# Replacements in a nanobody designed against Death on curing protein

The starting design is a 118-residue nanobody modelled against Death on curing protein from Granulicella. Its CDR1 and CDR2 loops lie mainly over target helices, while CDR3 runs beside a short strand. All structures and outcomes are computed, with no experimental confirmation.

Target sequence: MIWRFLTVENIIALQAEQIDLYGGSHGLRDFGLLESAVSRAKNKVNYEPDATVPQVAASLSWGLVKNHAFIDGNKRIGLVSLIVFLGANGYRSVKSPMEESAMVLRAAASEITEDEWTAWVERSVAPLA

Starting nanobody: QVQLVQSGGGLVQAGGSLRLSCAASVRLPSIYNMGWYRQAPGKQRELVADISAGFITYYADSGKGRFTISRDNAKNTVYLQMNRLKPEDTAVYYCHAVSLMAGGVEAWGQGTQVTVSS

Backbone model:
Amino acid sequence: MIWRFLTVENIIALQAEQIDLYGGSHGLRDFGLLESAVSRAKNKVNYEPDATVPQVAASLSWGLVKNHAFIDGNKRIGLVSLIVFLGANGYRSVKSPMEESAMVLRAAASEITEDEWTAWVERSVAPLA
Amino acid sequence: QVQLVQSGGGLVQAGGSLRLSCAASVRLPSIYNMGWYRQAPGKQRELVADISAGFITYYADSGKGRFTISRDNAKNTVYLQMNRLKPEDTAVYYCHAVSLMAGGVEAWGQGTQVTVSS
Repeated sequence: MIWRFLTVENIIALQAEQIDLYGGSHGLRDFGLLESAVSRAKNKVNYEPDATVPQVAASLSWGLVKNHAFIDGNKRIGLVSLIVFLGANGYRSVKSPMEESAMVLRAAASEITEDEWTAWVERSVAPLA
Repeated sequence: QVQLVQSGGGLVQAGGSLRLSCAASVRLPSIYNMGWYRQAPGKQRELVADISAGFITYYADSGKGRFTISRDNAKNTVYLQMNRLKPEDTAVYYCHAVSLMAGGVEAWGQGTQVTVSS
């Protein structure tokens, strides 16, 4: 398996795009929290050799939502980063944008656990090609 | 709705280079995967390269090390730079865009012929 990871710079660029498209405030509140969230994917692959693409994508997106490193758009970047990571590693989402938004809101509000989030991501993907 | 208009292509001698372009009629956000496929006579259409979010690239073995995909978000355009072309690269090349989210659009370009002579 050749993994394609998102860098801190990639996530910052994705957040800027979300602000440009849908509004909000630019800005990073805490670089360390962002770096910690982004590192979750590589760490999971390194320590869990059986981790699947959806599981690693869920870990990344969970960290981005919960660490709240940006001034604005933390829920949006969590979802967008999930989708982009999945696509880069051969998967697409099969859940509607409405359901995706609802689930991210529940994750942000601590209404679901990380395990529940991961299980939902695992049910939400299909091969890209 | 989403139209992909290709340009570039043509006849080139082996060892030469071509640059293919594909312009989208609307801005495609980073959640669109874009790429290039090709189809030689009598063969199935095959992936050549794709690019996710404008910065994560994949190359099929047939063009790895010779082809470079890039995306210019300001121009809504994706490019395929093809170097050191071989007769085996002769095919119709198709631009492709697909949403990574459900309910999004999938679009194909009209195709452009690339012919590499010996």

Numbering is sequential along each chain, not by an antibody scheme. The binder's Ile31, Ala53, Phe55 and Ile56 cover a largely nonpolar surface including the target's Leu6, Leu14, Ile83, Val84 and Ala88. Binder Ser30 hydrogen-bonds to target Glu17, and the backbones of binder Leu100 and Ala102 pair with that of target Ser93. Each design is made from, and compared with, the best design so far.

## Threonine 57 to lysine, tyrosine 58 to phenylalanine

In CDR2, Thr57 makes a backbone hydrogen bond to the target's Arg4, which Tyr58 only grazes. Modelling the pair suggests better binding, and both replacements are carried forward. Those contacts persist, and binder Arg27 gains a salt bridge to target Glu17. Nothing local explains the gain.

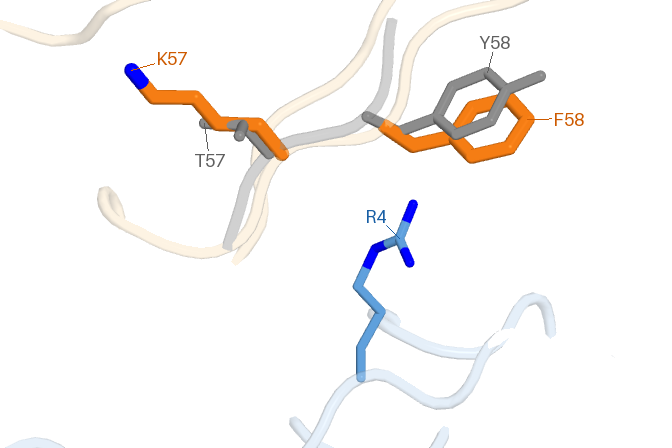
Threonine 57 to lysine and tyrosine 58 to phenylalanine beside target Arg4, with old side chains gray, new ones orange and target residues blue. Each close-up shows one of several predicted models, with close polar atoms joined by dashes; the discussion ignores those that don't recur across predictions.

## Leucine 100 to tyrosine

Leu100 in CDR3 rests against the target's Ile83, Gly87 and Leu128. Our calculations indicate that tyrosine disfavors complex formation, so leucine stays. Tyr100 keeps the backbone pairing but loses target Ile83, and binder Lys57 loses its hydrogen bond. The long ring may fit this spot poorly.

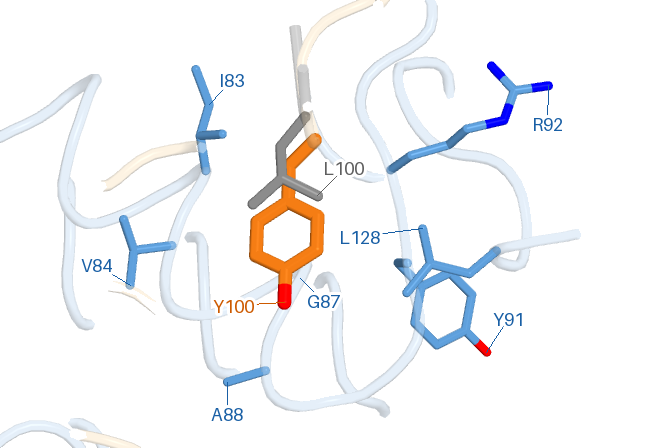
Leucine 100 to tyrosine among target Ile83, Gly87 and Leu128.

## Phenylalanine 55 to glycine, alanine 102 to glutamate

Phe55 in CDR2 covers the target's Asn10 and Leu14, and Ala102 in CDR3 meets its Val94 and Lys95. With both replacements present, the binder's hold is predicted to loosen sharply, and neither is kept. The binder cannot be placed reliably. Losing the ring or adding a charge could each be responsible.

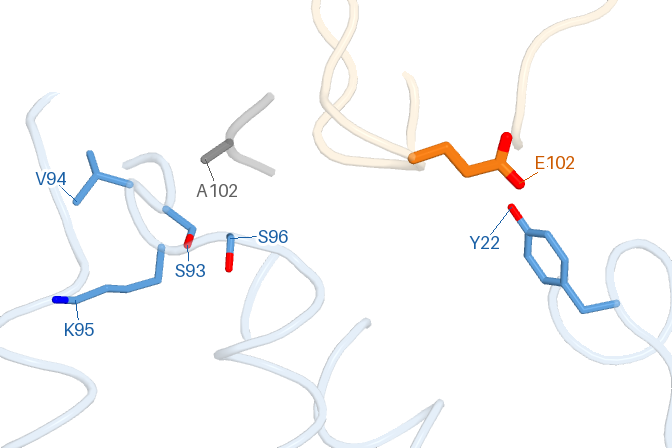
Alanine 102 to glutamate, overlaid on the earlier pose, near target Val94 and Lys95.

## Serine 52 to threonine, methionine 101 to valine

Ser52 in CDR2 touches the target's Ala88, and Met101 in CDR3 its Ile83 and Pro97. Grafting on both replacements leaves the predicted grip about the same, and they are not adopted. Thr52 adds target Val84, while Val101 gives up Pro97 and several CDR1 contacts disappear. Gains and losses may cancel.

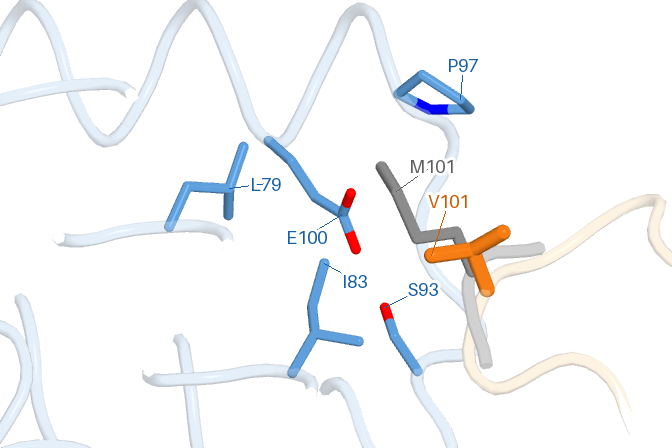
Methionine 101 to valine near target Ile83 and Pro97.

## Isoleucine 56 to arginine

Ile56 in CDR2 sits among the target's Arg4, Leu6 and Ala88. Arginine is expected to make the nanobody bind far worse, so isoleucine remains. No dependable pose emerges. A long, positive side chain probably suits neither the nonpolar surroundings nor the like charge of target Arg4.

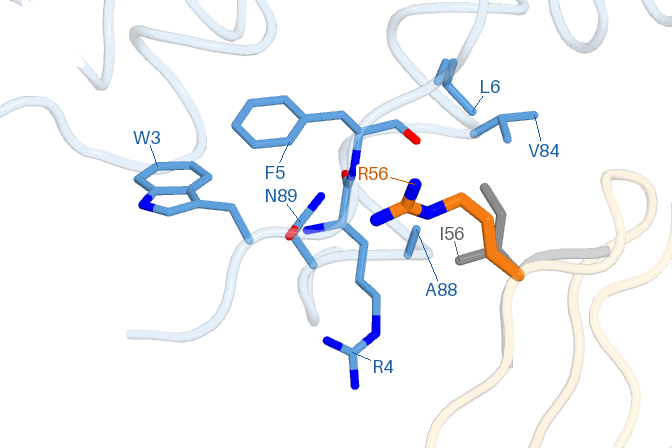
Isoleucine 56 to arginine, overlaid on the earlier pose, near target Arg4, Leu6 and Ala88.

## Isoleucine 31 to valine

Ile31 in CDR1 leans on the target's Ile83. In the valine design, predicted recognition is essentially intact, and isoleucine is retained. Val31 reaches the same residue, suggesting that the extra carbon matters little. Binder Arg27 loses its salt bridge without evident cost.

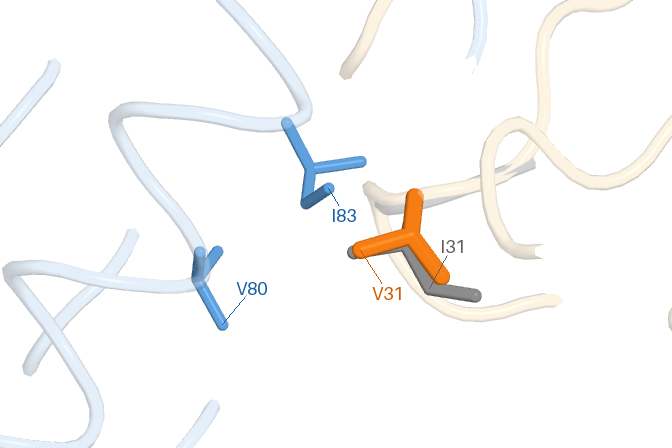
Isoleucine 31 to valine beside target Val80 and Ile83.

## Serine 52 to isoleucine, phenylalanine 55 to tyrosine

Ser52 contacts the target's Ala88, and Phe55 its Asn10 and Leu14. Modelling these replacements suggests better binding, and both are kept. Ile52 spans target Val84 and Ala88, while Tyr55 lies on target Ala13 and Leu14 and hydrogen-bonds to the latter's backbone.

The pose shifts, bringing binder Asp50 into a salt bridge with target Arg4 and binder Ile56 onto target Asn10 and Leu14, at the expense of several CDR1 contacts. Fuller nonpolar packing and the new polar bonds may both contribute.

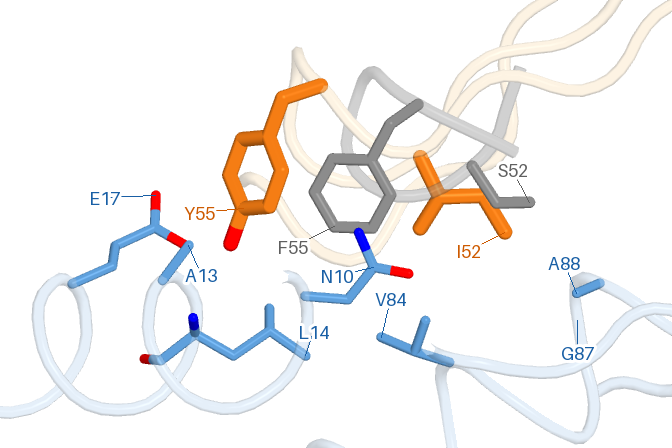
Serine 52 to isoleucine and phenylalanine 55 to tyrosine with target Ala13, Leu14, Val84 and Ala88.

## Methionine 101 to phenylalanine, alanine 102 to threonine

Met101 meets the target's Ile83 and Pro97, and Ala102 its Val94 and Lys95. Our calculations indicate that the pair disfavors complex formation, so it is dropped. Phe101 trades target Pro97 for Glu100, and Thr102 loses target Lys95 while keeping the backbone pairing. Bulkier side chains may sit less comfortably along this strand.

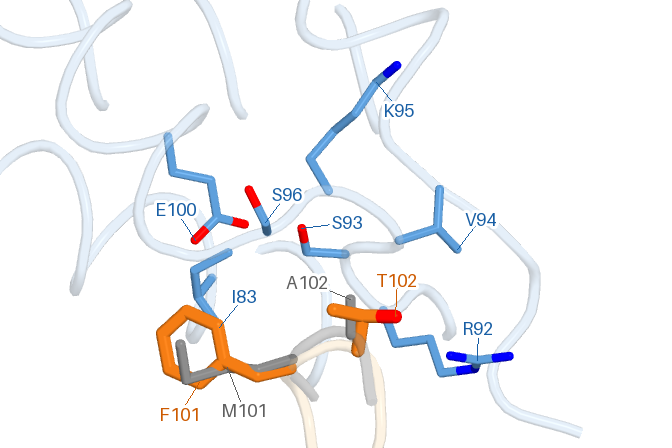
Methionine 101 to phenylalanine and alanine 102 to threonine near target Ile83, Ser93, Val94 and Glu100.

## Isoleucine 52 to threonine, tyrosine 55 to phenylalanine

Ile52 covers the target's Val84 and Ala88, and Tyr55 its Ala13 and Leu14. With both replacements in place, the computed hold loosens, and they are set aside. Thr52 keeps the same neighbors but is more polar, and Phe55 lacks the hydrogen-bonding hydroxyl. Either could matter, as could the packing lost by binder Ile56 and Phe58.

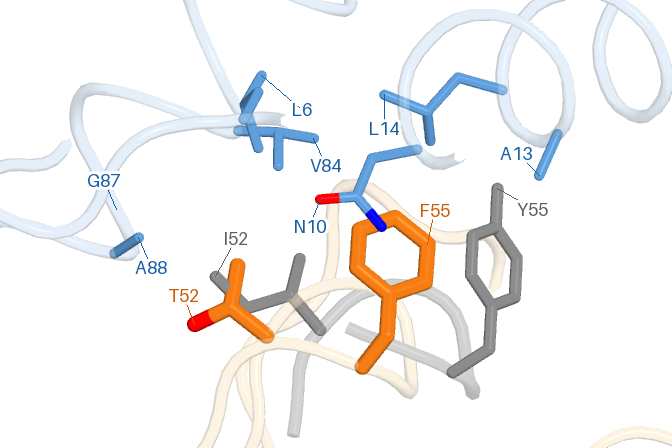
Isoleucine 52 to threonine and tyrosine 55 to phenylalanine with target Asn10, Leu14, Val84 and Ala88.

## Isoleucine 56 to serine, phenylalanine 58 to aspartate

Ile56 now touches the target's Leu6, Asn10 and Leu14, and Phe58 its Arg4 and Ala88. Grafting these replacements onto the best design so far loosens its predicted grip, so neither stays. In a shifted pose, Ser56 reaches only target Ala88 and Asp58 finds no lasting partner. Binder Asp50 and Ile52 also lose their contacts. Small polar residues probably cover this nonpolar patch poorly.

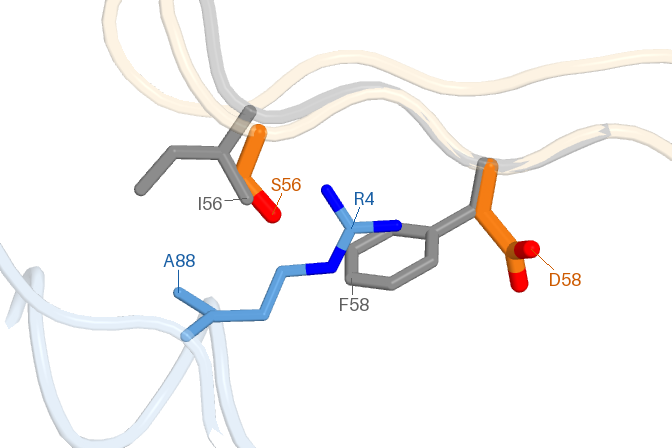
Isoleucine 56 to serine and phenylalanine 58 to aspartate near target Arg4 and Ala88, with the old binder overlaid on the new pose.

## Alanine 53 to serine

Ala53 in CDR2 just brushes the target's Leu14 and Glu17. Serine is expected to make the nanobody bind better and is carried forward. Ser53 lightly touches the same residues plus target Val84. A hydroxyl may suit the nearby carboxylate, though these faint contacts do not establish why it helps.

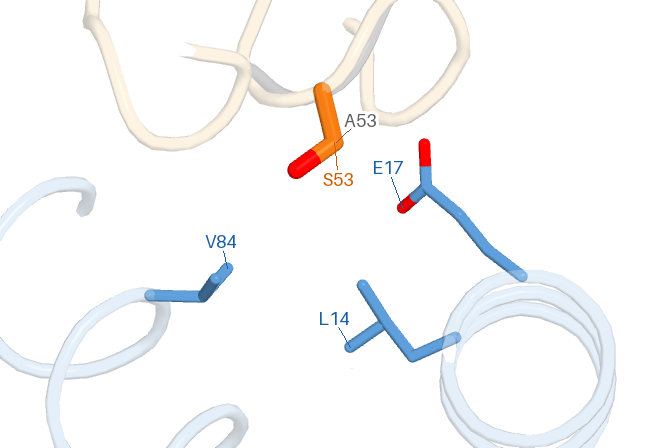
Alanine 53 to serine near target Leu14, Glu17 and Val84.

## Leucine 100 to glycine

Leu100 lies against the target's Gly87 and Leu128 and pairs with its Ser93. In the glycine design, predicted recognition is far poorer, and leucine stays. The backbone bond survives, but the side-chain packing vanishes and the loop probably becomes more flexible. New hydrogen bonds from binder Ser30 and Ser53 to target Glu17 do not compensate.

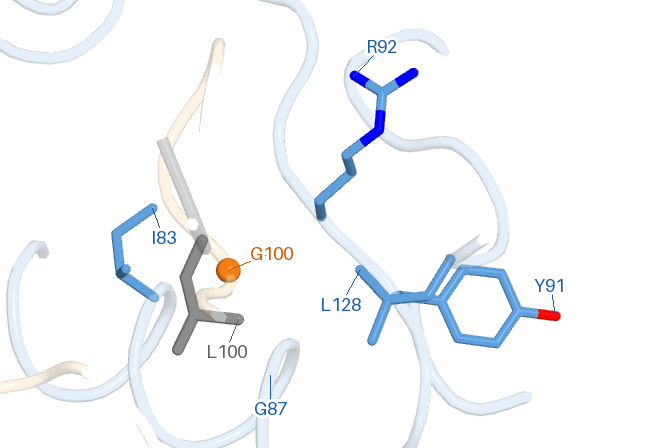
Leucine 100 to glycine beside target Gly87 and Leu128.

## Aspartate 50 to glutamate

Asp50 in CDR2 forms a salt bridge with the target's Arg4. Modelling glutamate here suggests much poorer binding, so aspartate is retained. Glu50 keeps the bridge, but binder Tyr55 loses a hydrogen bond it has by now formed with target Glu17. The longer side chain may nudge CDR2 out of place, although the contacts hardly explain so large a drop.

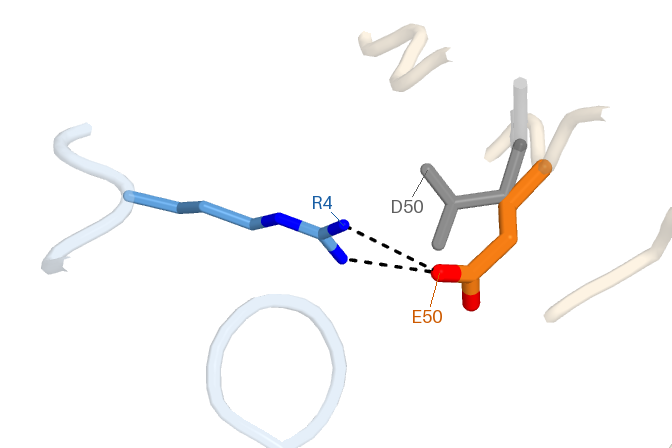
Aspartate 50 to glutamate opposite target Arg4.

## Glycine 54 to serine, leucine 100 to proline

Gly54 in CDR2 has no consistent target partner, while Leu100 touches the target's Gly87 and Leu128. Our calculations indicate that the pair favors complex formation, and both replacements are kept. Ser54 also lacks a partner. Pro100 settles against target Ile83, which binder Ile31 and Met101 leave, and preserves the backbone bond to Ser93. Binder Ser30 and Ser53 gain hydrogen bonds to target Glu17. Proline may stiffen CDR3 while supplying compact packing, but its share cannot be separated from serine's.

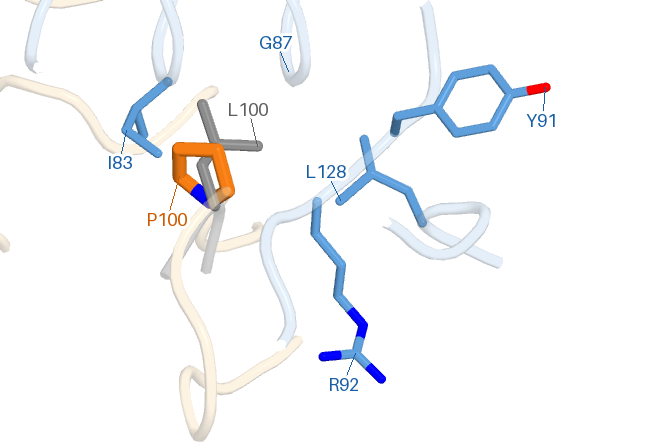
Leucine 100 to proline among target Ile83, Gly87 and Leu128.

## Tyrosine 55 to valine, valine 98 to tryptophan

Tyr55 lies on the target's Ala13 and Leu14 and hydrogen-bonds to its Glu17, while Val98 in CDR3 touches its Leu128. With both replacements present, the hold is predicted to loosen, and they are discarded. Val55 keeps the nonpolar contacts without the hydrogen bond, and Trp98 adds target Gly87. The lost bond or tryptophan's bulk could be the cause.

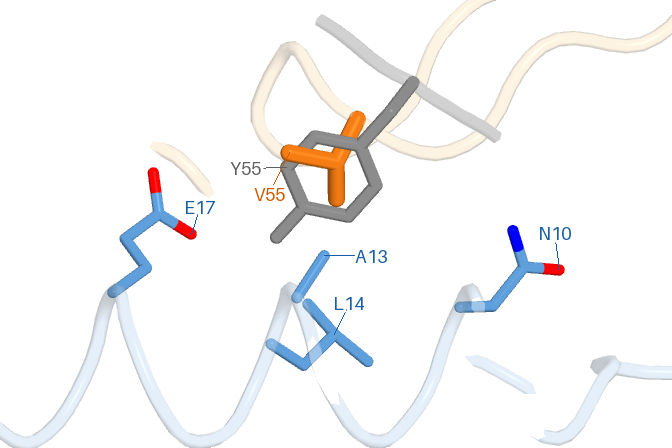
Tyrosine 55 to valine beside target Ala13, Leu14 and Glu17.

## Tyrosine 32 to tryptophan

Tyr32 in CDR1 makes no sustained contact with the target. Grafting tryptophan onto the best design so far improves its predicted grip, and the replacement is kept. Trp32 makes no such contact either, so the interface offers no explanation. The larger ring might support the binder's own loops.

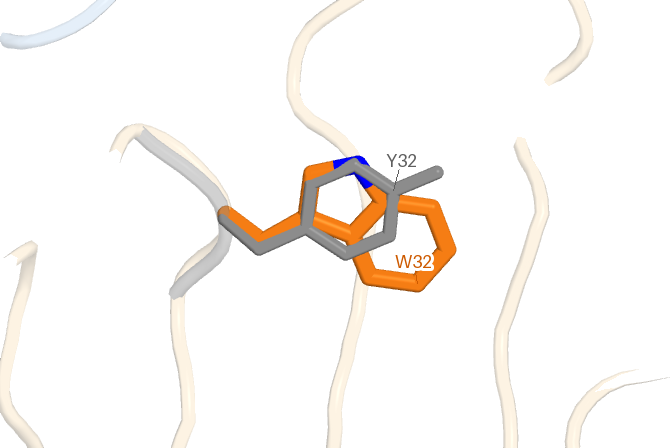
Tyrosine 32 to tryptophan, with no target residue near enough to draw.

## Phenylalanine 58 to tyrosine, glycine 103 to lysine

Phe58 rests on the target's Arg4 and Ala88, and Gly103 in CDR3 skims its Arg92. Together the replacements are expected to make the nanobody bind far worse, and neither is adopted. Tyr58 loses target Ala88, while Lys103 still only skims Arg92. The added hydroxyl may disturb packing, or lysine may bring charge repulsion and restrict a bend that glycine allows.

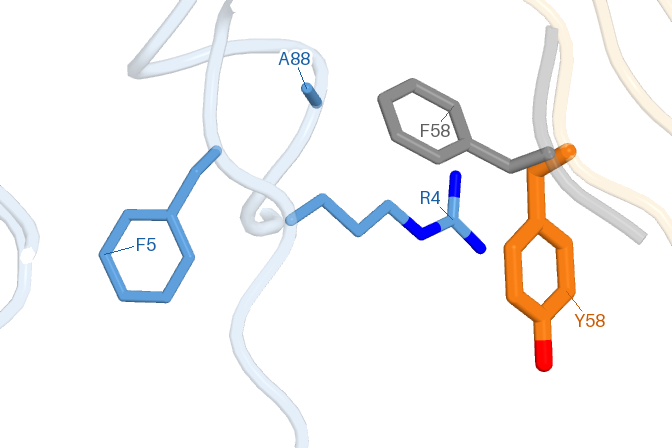
Phenylalanine 58 to tyrosine near target Arg4, Phe5 and Ala88.

## The replacements carried forward

The best design overall is the one that adds Trp32 to the earlier Ile52, Ser53, Ser54, Tyr55, Lys57, Phe58 and Pro100. It is predicted to bind far better than the start, with a confidently modelled interface.

Final nanobody: QVQLVQSGGGLVQAGGSLRLSCAASVRLPSIWNMGWYRQAPGKQRELVADIISSYIKFYADSGKGRFTISRDNAKNTVYLQMNRLKPEDTAVYYCHAVSPMAGGVEAWGQGTQVTVSS

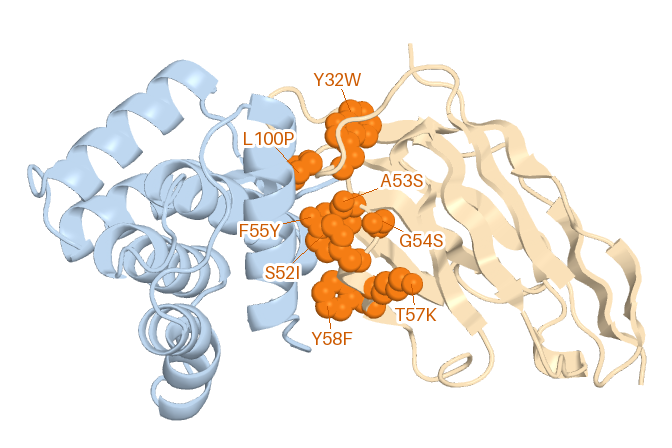
The whole final complex, with the target pale blue, the binder pale orange and side chains that differ from the start as orange spheres.

## What this target wants from a binder

The predictions favor a CDR2 that covers the target's nonpolar surface: Ile52 on target Val84 and Ala88, Ile56 on target Leu6 and Leu14, and Phe58 against target Arg4 and Ala88. Binder position 55 appears to suit a ring with a hydroxyl, which packs against the helix and joins Ser30 and Ser53 in hydrogen-bonding to target Glu17. At binder position 50, the shorter aspartate is the preferred partner for target Arg4.

In CDR3, the predictions favor backbone pairing with target Ser93, supported by leucine or proline at 100, with Val98 and a small Ala102 nearby. They argue most directly against glutamate at binder position 50, arginine at 56, and glycine or tyrosine at 100. Removing the ring at 55, placing small polar residues at 56 and 58, and adding bulk or charge at 102 or 103 also look unfavorable, though that evidence comes only from paired replacements.